Side-chain swaps in an antibody Fv against a DUF4242 domain-containing protein

The target was a DUF4242 domain-containing protein from an Actinomycetes bacterium.

Target sequence: MFVPRYLVQRNFGRVDDEHMKIRSTRSTELIDNQFTDIFWEHSHVVTTPDGDVKTFCIYRSPNEALVHEHAEALGGHTIEAIFEIGGDVEPADFRKH

Starting Fv, numbered sequentially along each chain: VH: EVQLQQSGAELVKAGASVKLSCPASGLTIANEFLHWVKQRPEQGLEWIGRISGYRGETKFDPKFQGKATITADTSSNTAYLQLSSLTSEDTAVYYCARSQPGAIDYWGQGTTLTVSS VL: DIQMTQSSSSFSVSLGDRVTITCKATEDVKLNVAWYQQKPGSAPRLLISGAYLLYTGVPSRFSGSGSGKDYTLSITSLQTEDVATYYCQQSYSETLTFGGGTKLEIK

In silico complex, binder last:
Amino acid sequence: MFVPRYLVQRNFGRVDDEHMKIRSTRSTELIDNQFTDIFWEHSHVVTTPDGDVKTFCIYRSPNEALVHEHAEALGGHTIEAIFEIGGDVEPADFRKH
Amino acid sequence: EVQLQQSGAELVKAGASVKLSCPASGLTIANEFLHWVKQRPEQGLEWIGRISGYRGETKFDPKFQGKATITADTSSNTAYLQLSSLTSEDTAVYYCARSQPGAIDYWGQGTTLTVSS
Amino acid sequence: DIQMTQSSSSFSVSLGDRVTITCKATEDVKLNVAWYQQKPGSAPRLLISGAYLLYTGVPSRFSGSGSGKDYTLSITSLQTEDVATYYCQQSYSETLTFGGGTKLEIK
Repeated sequence: MFVPRYLVQRNFGRVDDEHMKIRSTRSTELIDNQFTDIFWEHSHVVTTPDGDVKTFCIYRSPNEALVHEHAEALGGHTIEAIFEIGGDVEPADFRKH
Repeated sequence: EVQLQQSGAELVKAGASVKLSCPASGLTIANEFLHWVKQRPEQGLEWIGRISGYRGETKFDPKFQGKATITADTSSNTAYLQLSSLTSEDTAVYYCARSQPGAIDYWGQGTTLTVSS
Repeated sequence: DIQMTQSSSSFSVSLGDRVTITCKATEDVKLNVAWYQQKPGSAPRLLISGAYLLYTGVPSRFSGSGSGKDYTLSITSLQTEDVATYYCQQSYSETLTFGGGTKLEIK
């Protein structure tokens, strides 16, 4: 039985690396202690031309509600979008063997 | 054009209960975290609690457990605060508010509750 | 519960001043601090979330800083519209708590 996966786009604003480390550490703390049904797979971190730090986070969660509740507890950002992930495509899927 | 159109002033006798309403427009409360905040005359802000519109789960400051009940009716898009066993200490302005991650970013105008003996 | 203390209940200030308002938590709140402005007769207004993130529409003369238990709100070049009461608030725990407020008054 598979658990849904979600892509969460967050904007942390103009934040430095130390603040992002504190925020990321908080995220693992929340998952380990409060949101134990959420699994954080990984995140992509980008800096926009305007200097905003955004993340594209991938979670496994039983439902979208827990993703929102985790975000509310994490704080210090805005959610720009949440998408349920339909699947992954990798180059190996299309290469000759 | 988010609006949290809180109900008008209430005058209620001590010992009674009251249910304050917070109809919302421009947002869907089933997709929000809604908070209630108390402010007594010339005093600071006190967080009462919040409801998760996503699952209906509530959290309260321990001071208000047993005193306050927070509910949401998604069909009417309205949040409610019920206060029981009213005393003069409950005379205050009560704010309904919405949060975005970690901060309360939109506040209703408040409902004034006066508790008379 | 985590308590938030604003040590000064009021400041007398002059227009153009740099003003610093402090807030101390009883525990490390890991940057989970918001700052609010409230004028008489009005609801509070969010200024800063996440200790430093300026909310949309808030003038850039407002800034937040701090870490651990100690946080500050700074106003550079104070304007007349900045005369208000300011509250800090932590969201690290499941129960949110506000500081007692700091009122700015013109000399």

All structures and binding effects described here came from computation rather than experiment.

1. Heavy-chain F33L, Y54E and E57D gave a large predicted loss against the starting design. F33 had rested against target H68, E69 and E72, while Y54 had touched target A65 and hydrogen-bonded to H68. The swaps removed both rings, added an acid near an acidic helix and kept the negative charge at 57, which had been close to target E69. The variant could not be placed reliably, and the starting design remained the current lead.

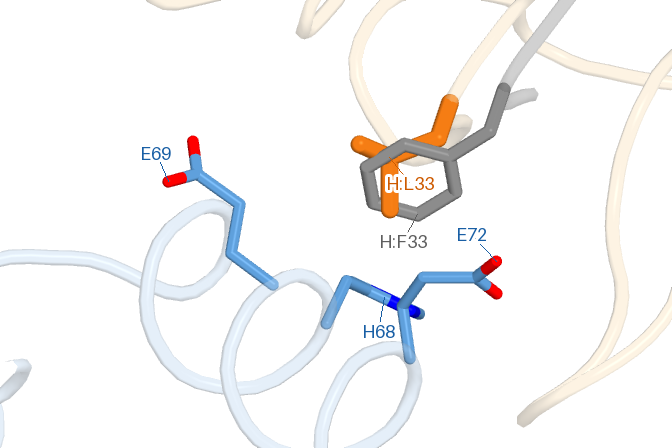
Heavy-chain F33L beside target H68, E69 and E72, with the old side chain gray, the new one orange and target residues blue. Only one of the repeated predictions is pictured each time, with dashes for its possible hydrogen bonds; some don't hold up in repeat predictions, and the text doesn't count them.

2. With heavy-chain Y54F and G102L and light-chain L31M, predicted affinity was much lower. G102, in CDR-H3, had formed a backbone-to-backbone hydrogen bond with target E72, a close approach that might leave little room for leucine. Phenylalanine lacked the hydroxyl of Y54, and methionine replaced a leucine lying against target H19 and I22. No dependable complex emerged to separate these effects.

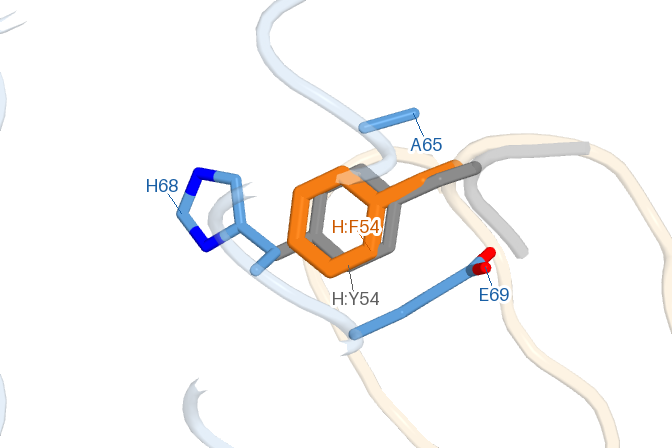
Heavy-chain Y54F with target A65, H68 and E69.

3. Heavy-chain G102R with light-chain L53T and S91L produced a large predicted loss. The two light-chain residues had only grazed the target, L53 around F12, G13, G76 and H77, and S91 at A73. The new binding mode was uncertain, but a second bulky replacement for G102 fitted the idea that space beside target E72 was tight, even for a side chain of complementary charge.

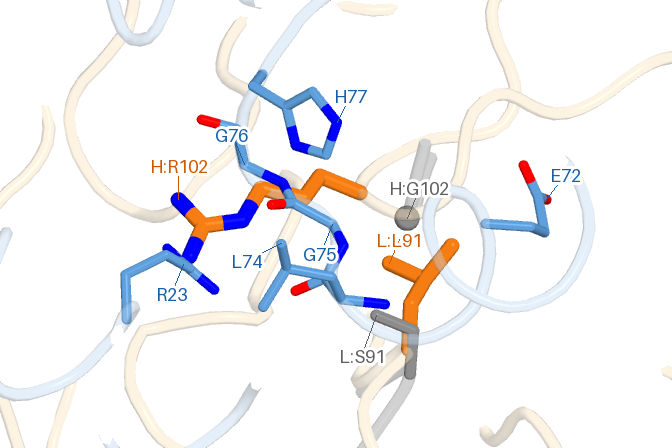
Heavy-chain G102R and light-chain S91L, overlaid on the earlier pose, with target R23, E72 and L74 to H77.

4. Predicted affinity was far lower after heavy-chain E57Y and light-chain G50N and S91N. Tyrosine removed the charge that had sat near target E69, while the asparagines enlarged two small residues with marginal contacts, G50 at target R23 and G76, and S91 at A73. Crowding was possible, but without a credible model of the complex the cause stayed open.

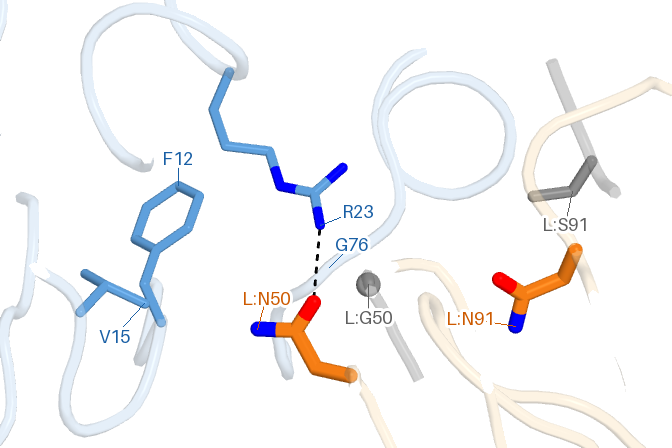
Light-chain G50N and S91N with target F12, V15, R23 and G76.

5. Heavy-chain F33M and Y54R with light-chain S91T led to a predicted loss. Methionine kept only target E72 of the three residues that F33 had covered, whereas arginine preserved the contact with target A65 and the hydrogen bond to H68. Light-chain T91 made no lasting contact, and heavy-chain P101 lost touch with target G75. Thinner coverage of the helix at position 33 was a plausible contributor.

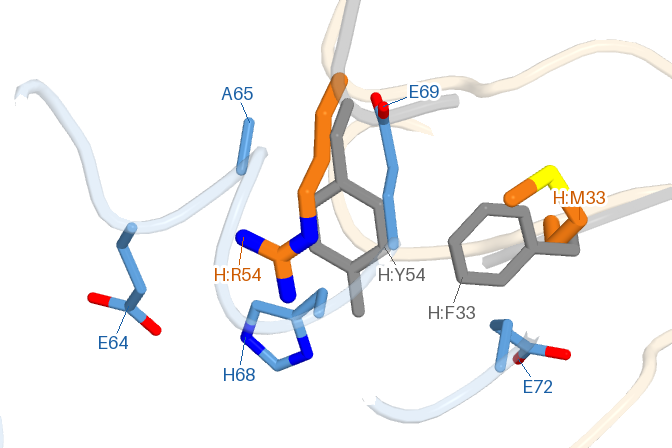
Heavy-chain Y54R and F33M with target E64, A65, H68, E69 and E72.

6. A large predicted loss followed heavy-chain S99F and light-chain L31Y and N32H. S99 had hydrogen-bonded to target E72, which a phenylalanine side chain cannot do. In CDR-L1, N32 had hydrogen-bonded to target R23, and L31 had lain against H19 and I22. Three larger rings may have disturbed both patches, although the variant's position could not be established.

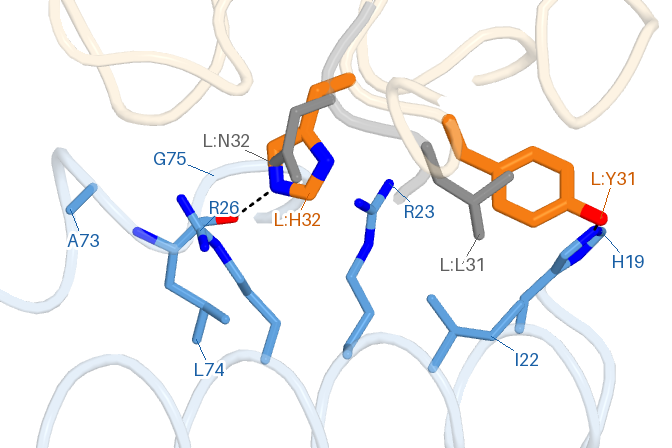
Light-chain N32H and L31Y with target H19, I22, R23, R26 and A73 to G75.

7. Combining heavy-chain F33L with light-chain L31D and Y92F left predicted affinity much lower. Leucine still reached target H68, E69 and E72, but the Fv shifted. Light-chain D31 no longer held target H19 and I22, and F92 lost the tyrosine's contact and backbone hydrogen bond with target R26. Heavy-chain Y54 also left target A65 and H68. New contacts from heavy-chain A30 and N31 to target N63, E64 and A65 apparently did not compensate.

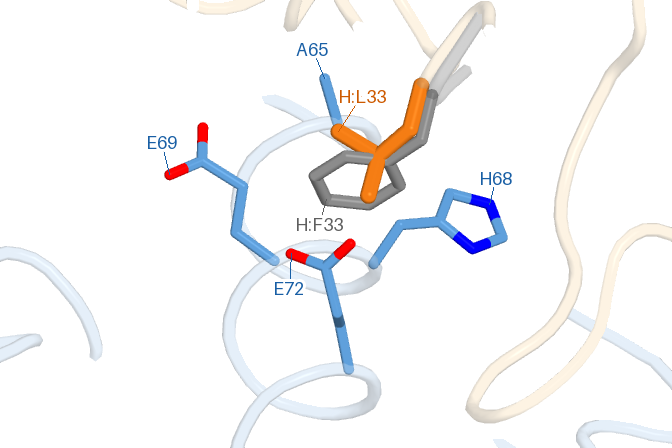
Heavy-chain F33L with target A65, H68, E69 and E72, the old binder overlaid on the new pose.

8. Heavy-chain Y54R, Q100K and P101N with light-chain K30H left predicted affinity essentially unchanged. P101 had nestled against target A71, G75, H77 and I79. Asparagine kept only H77 of these, but hydrogen-bonded to that residue's backbone and, through its own backbone, to target E72. Heavy-chain G102 gained a further bond to E72, and light-chain L53 met target G76. Against this, heavy-chain R54 lacked the hydrogen bond to target H68, light-chain H30 only skimmed I22 and R23, and heavy-chain K100 stayed peripheral. These changes may have cancelled, and the starting design was retained.

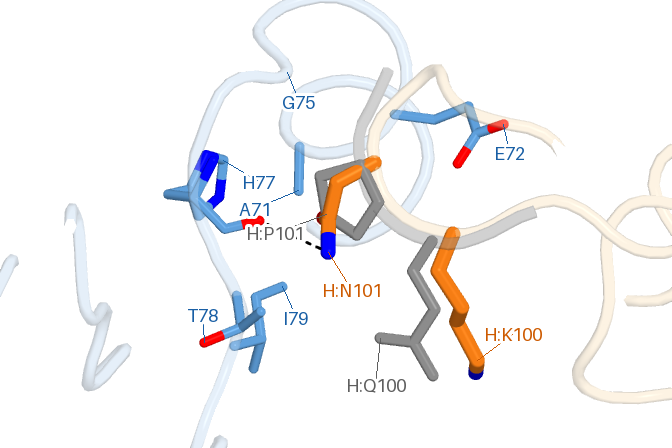
Heavy-chain P101N and Q100K with target A71, E72, G75 and H77 to I79.

9. The outcome of heavy-chain P101L with light-chain G50N and Y92H was a large predicted loss. Leucine offered no polar group for the backbone of target H77, histidine replaced the tyrosine lying against target R26, and G50N again added bulk near target R23 and G76. The complex was too uncertain to implicate any one swap.

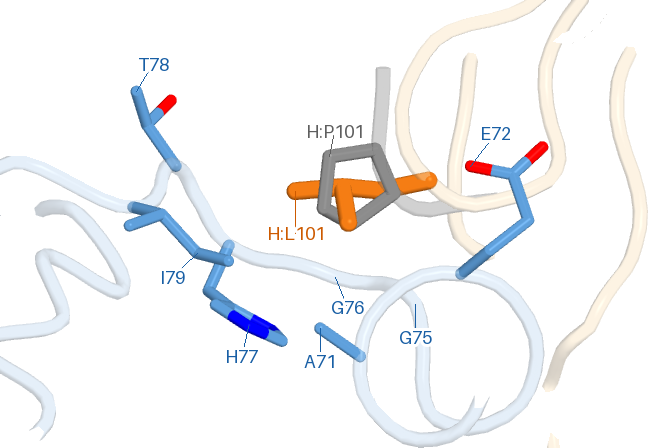
Heavy-chain P101L with target A71, E72 and G75 to I79.

10. Heavy-chain P101T with light-chain L31H and Y55H gave a predicted gain. Threonine made the hydrogen bonds to target E72 and the H77 backbone seen with asparagine, while touching both H77 and I79. Unlike proline, it had a backbone NH to donate. Light-chain H31 kept the leucine's contacts with target H19 and I22 and added hydrogen bonds to H19 and, by its backbone, R23. Light-chain H55 had no persistent contact. Elsewhere, heavy-chain G102 gained a bond to target E72, light-chain L53 reached H77, and light-chain Y52 left V15. Adding hydrogen bonds while retaining much of the packing probably helped, and this variant became the current lead.

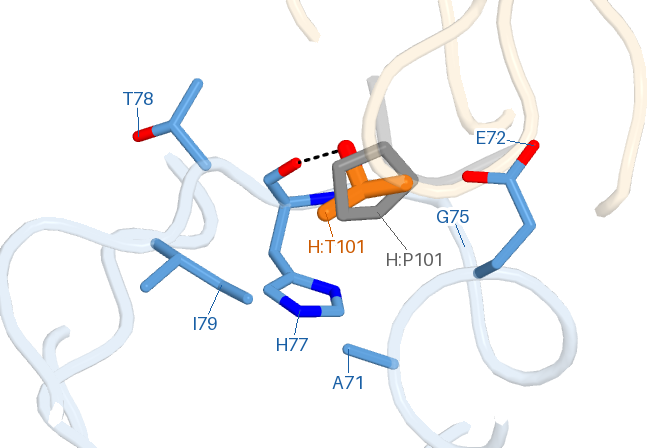
Heavy-chain P101T with target A71, E72, G75 and H77 to I79.

11. Heavy-chain F33L, S52K, Y54W and S99R brought predicted affinity far below that of the current lead. The serines had hydrogen-bonded to target E69 and E72, respectively. Lysine and arginine matched those acids in charge but may have been too long for the space, particularly with tryptophan added near target A65 and H68 and the ring at 33 removed. No trustworthy placement was obtained.

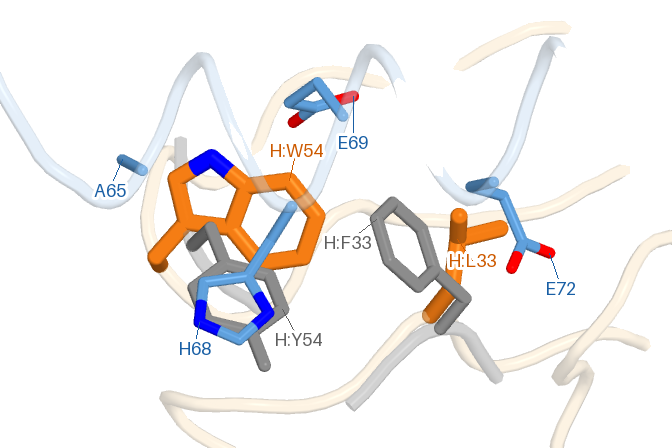
Heavy-chain Y54W and F33L, overlaid on the earlier pose, with target A65, H68, E69 and E72.

12. Heavy-chain F33H and Q100K with light-chain K30L resulted in a large predicted loss. Histidine put a smaller, polar ring where F33 had met the target helix at E69 and E72. Heavy-chain Q100 had only brushed target E72, and light-chain K30 by now only brushed I22 and R23. The binding mode was unresolved, and the old contacts offered no clear explanation.

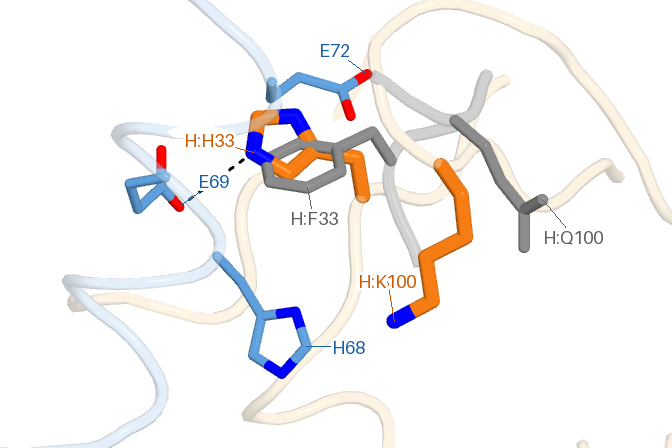
Heavy-chain F33H and Q100K with target H68, E69 and E72.

13. Predicted affinity was higher with heavy-chain R55S and Q100K and light-chain K30L. R55, salt-bridged to target E69 at the start, merely rested against L66 and E69 in the current lead. Serine hydrogen-bonded to E69, and heavy-chain E57 no longer sat close to that acid. Light-chain L30 settled against target I22 and R26 and bonded to R23 through its backbone, while light-chain H31 lost its bond to R23. Leucine plausibly suited this patch by fitting the isoleucine and removing a positive charge near two arginines. Light-chain Y92 also reached target E29, and heavy-chain K100 remained marginal. This variant, differing from that of round 12 only at heavy-chain 33 and 55, became the current lead.

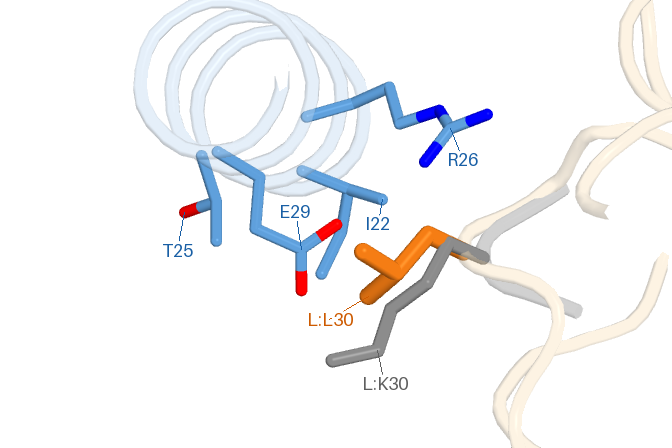
Light-chain K30L with target I22, T25, R26 and E29.

14. A predicted gain came from heavy-chain F33H and T101Q with light-chain S91M and L96W. Histidine hydrogen-bonded to target E69, which phenylalanine had only touched, and stayed against E72. Glutamine kept the contacts with target H77 and I79 and the backbone bond to E72, recovered A71, and exchanged the bond to H77 for a backbone-to-backbone bond with G76. Light-chain M91 only grazed target R26 and A73, as did W96 at E72. The contrast with round 12 suggested that heavy-chain H33 depended on its surroundings, perhaps on serine at 55. All four swaps entered the current lead.

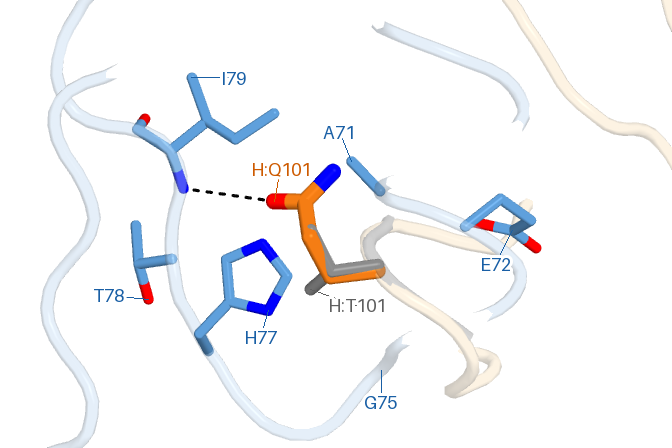
Heavy-chain T101Q with target A71, E72, G75 and H77 to I79.

15. Heavy-chain Y54F and G102S with light-chain Y52F caused a large predicted loss. F54 still touched target A65 and H68 but lost the hydrogen bond to H68 and the contact with E69. S102 kept the glycine's bonds to target E72 and added one, and light-chain F52 still met H19. Heavy-chain H33 gained packing with target E69, and heavy-chain R50 a salt bridge to it. The missing hydroxyl at 54 or strain at 102 may have mattered, but the contacts did not account for so large a drop.

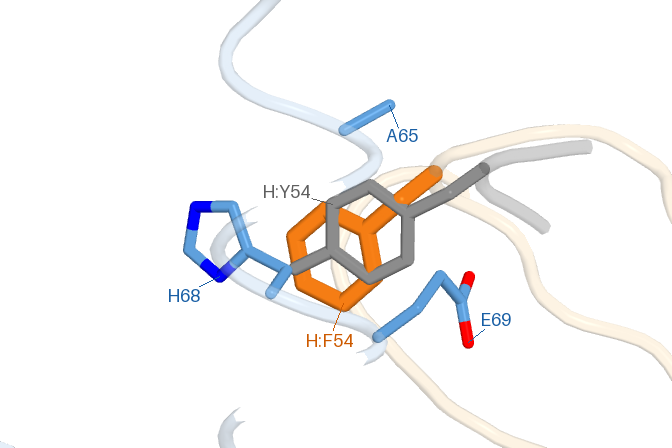
Heavy-chain Y54F with target A65, H68 and E69.

16. Predicted affinity was much lower for heavy-chain S52R and Q101R with light-chain E94G. One arginine replaced the serine bonded to target E69, and the other brought length and charge to the site formed by target A71, H77 and I79. Glycine removed the side chain that had hydrogen-bonded to target Q34. Any of these could have contributed, as the arrangement of the complex remained doubtful.

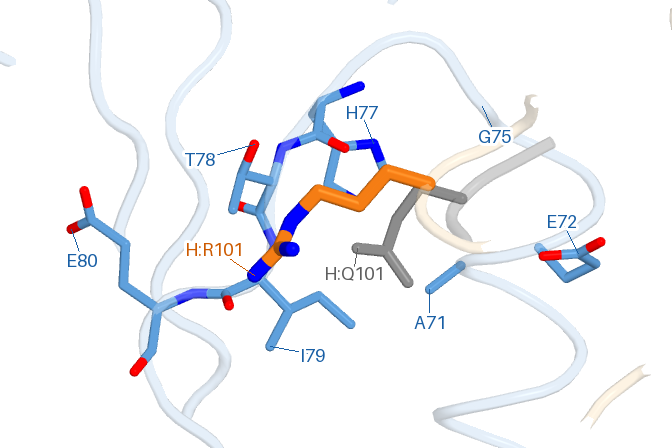
Heavy-chain Q101R, overlaid on the earlier pose, with target A71, E72, G75 and H77 to E80.

17. Heavy-chain Y54I and S99V with light-chain Y92A yielded a large predicted loss. All three swaps removed a hydroxyl from a hydrogen-bonding residue: Y54 had bonded to target H68, S99 to E72, and Y92 by then to E29 as well as R26. Both rings also went, presumably at a cost in packing, though no firm model of the complex was available.

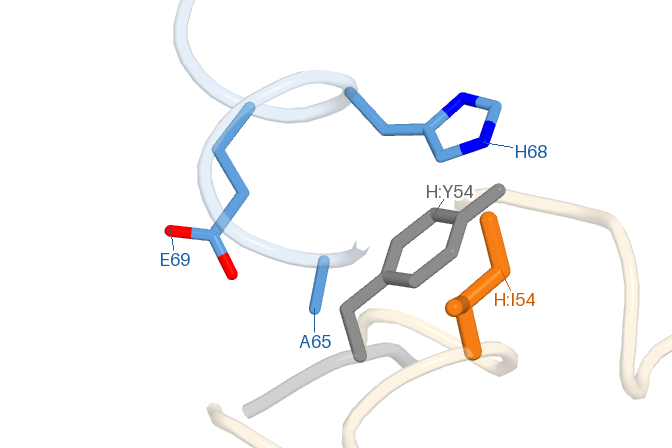
Heavy-chain Y54I with target A65, H68 and E69.

18. After heavy-chain Y54H and Q101S and light-chain N32F, predicted affinity was far lower. Histidine had less reach than the tyrosine spanning target A65, H68 and E69, and serine had less bulk to offer target A71, H77 and I79. Phenylalanine could not reproduce the asparagine's side-chain hydrogen bonding at target R23. These explanations remained tentative because the variant could not be located on the target with confidence.

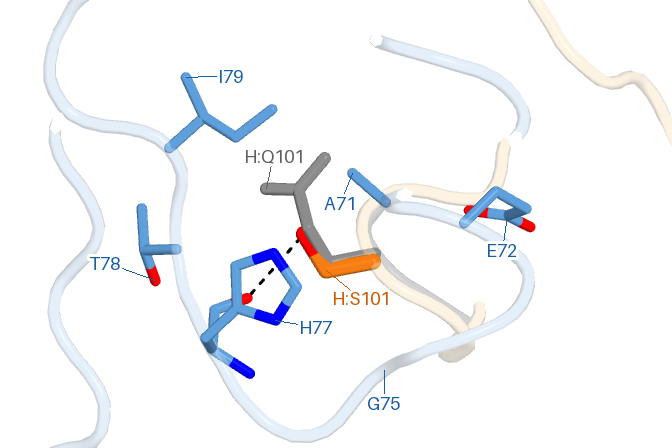
Heavy-chain Q101S with target A71, E72, G75 and H77 to I79.

The best design overall was that of round 14, with a confidently modelled interface and a large predicted gain over the start. It carried heavy-chain F33H, R55S, Q100K and P101Q and light-chain K30L, L31H, Y55H, S91M and L96W.

Final Fv: VH: EVQLQQSGAELVKAGASVKLSCPASGLTIANEHLHWVKQRPEQGLEWIGRISGYSGETKFDPKFQGKATITADTSSNTAYLQLSSLTSEDTAVYYCARSKQGAIDYWGQGTTLTVSS VL: DIQMTQSSSSFSVSLGDRVTITCKATEDVLHNVAWYQQKPGSAPRLLISGAYLLHTGVPSRFSGSGSGKDYTLSITSLQTEDVATYYCQQMYSETWTFGGGTKLEIK

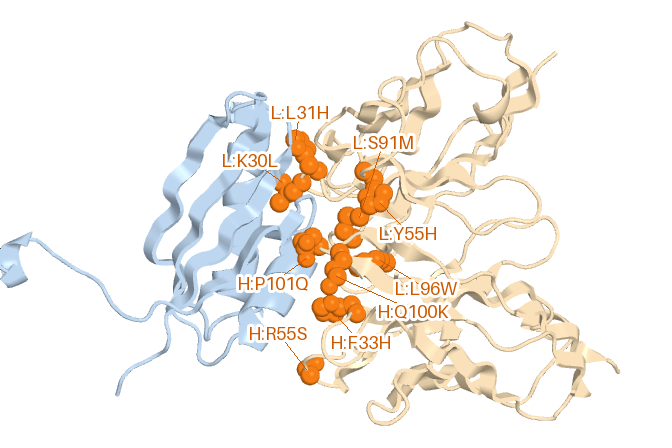
The whole final complex, with the target pale blue, the binder pale orange and side chains that differ from the start as orange spheres.

Because swaps always came in groups, preferences at single positions remained inferences. The predictions favored compact, neutral hydrogen-bonding residues at the target's acidic helix: heavy-chain H33, S52 and S55 at E69, and S99 and the G102 backbone at E72. They favored tyrosine at heavy-chain 54, covering target A65 and bonding to H68, although arginine was tolerated in one combination. At heavy-chain 101, threonine or glutamine combined hydrogen bonding with packing against target H77 and I79.

Along the target surface from H19 to Q34, the predictions favored light-chain leucine at 30 against I22 and R26, histidine at 31 against H19, asparagine at 32 for R23, tyrosine at 92 for R26 and E29, and glutamate at 94 for Q34. The changes to avoid, each seen only in designs with large predicted losses, were replacing heavy-chain G102, putting long basic residues at heavy-chain 52, 99 or 101, placing leucine at heavy-chain 33, enlarging light-chain G50, and giving up heavy-chain S99 or light-chain N32 or Y92.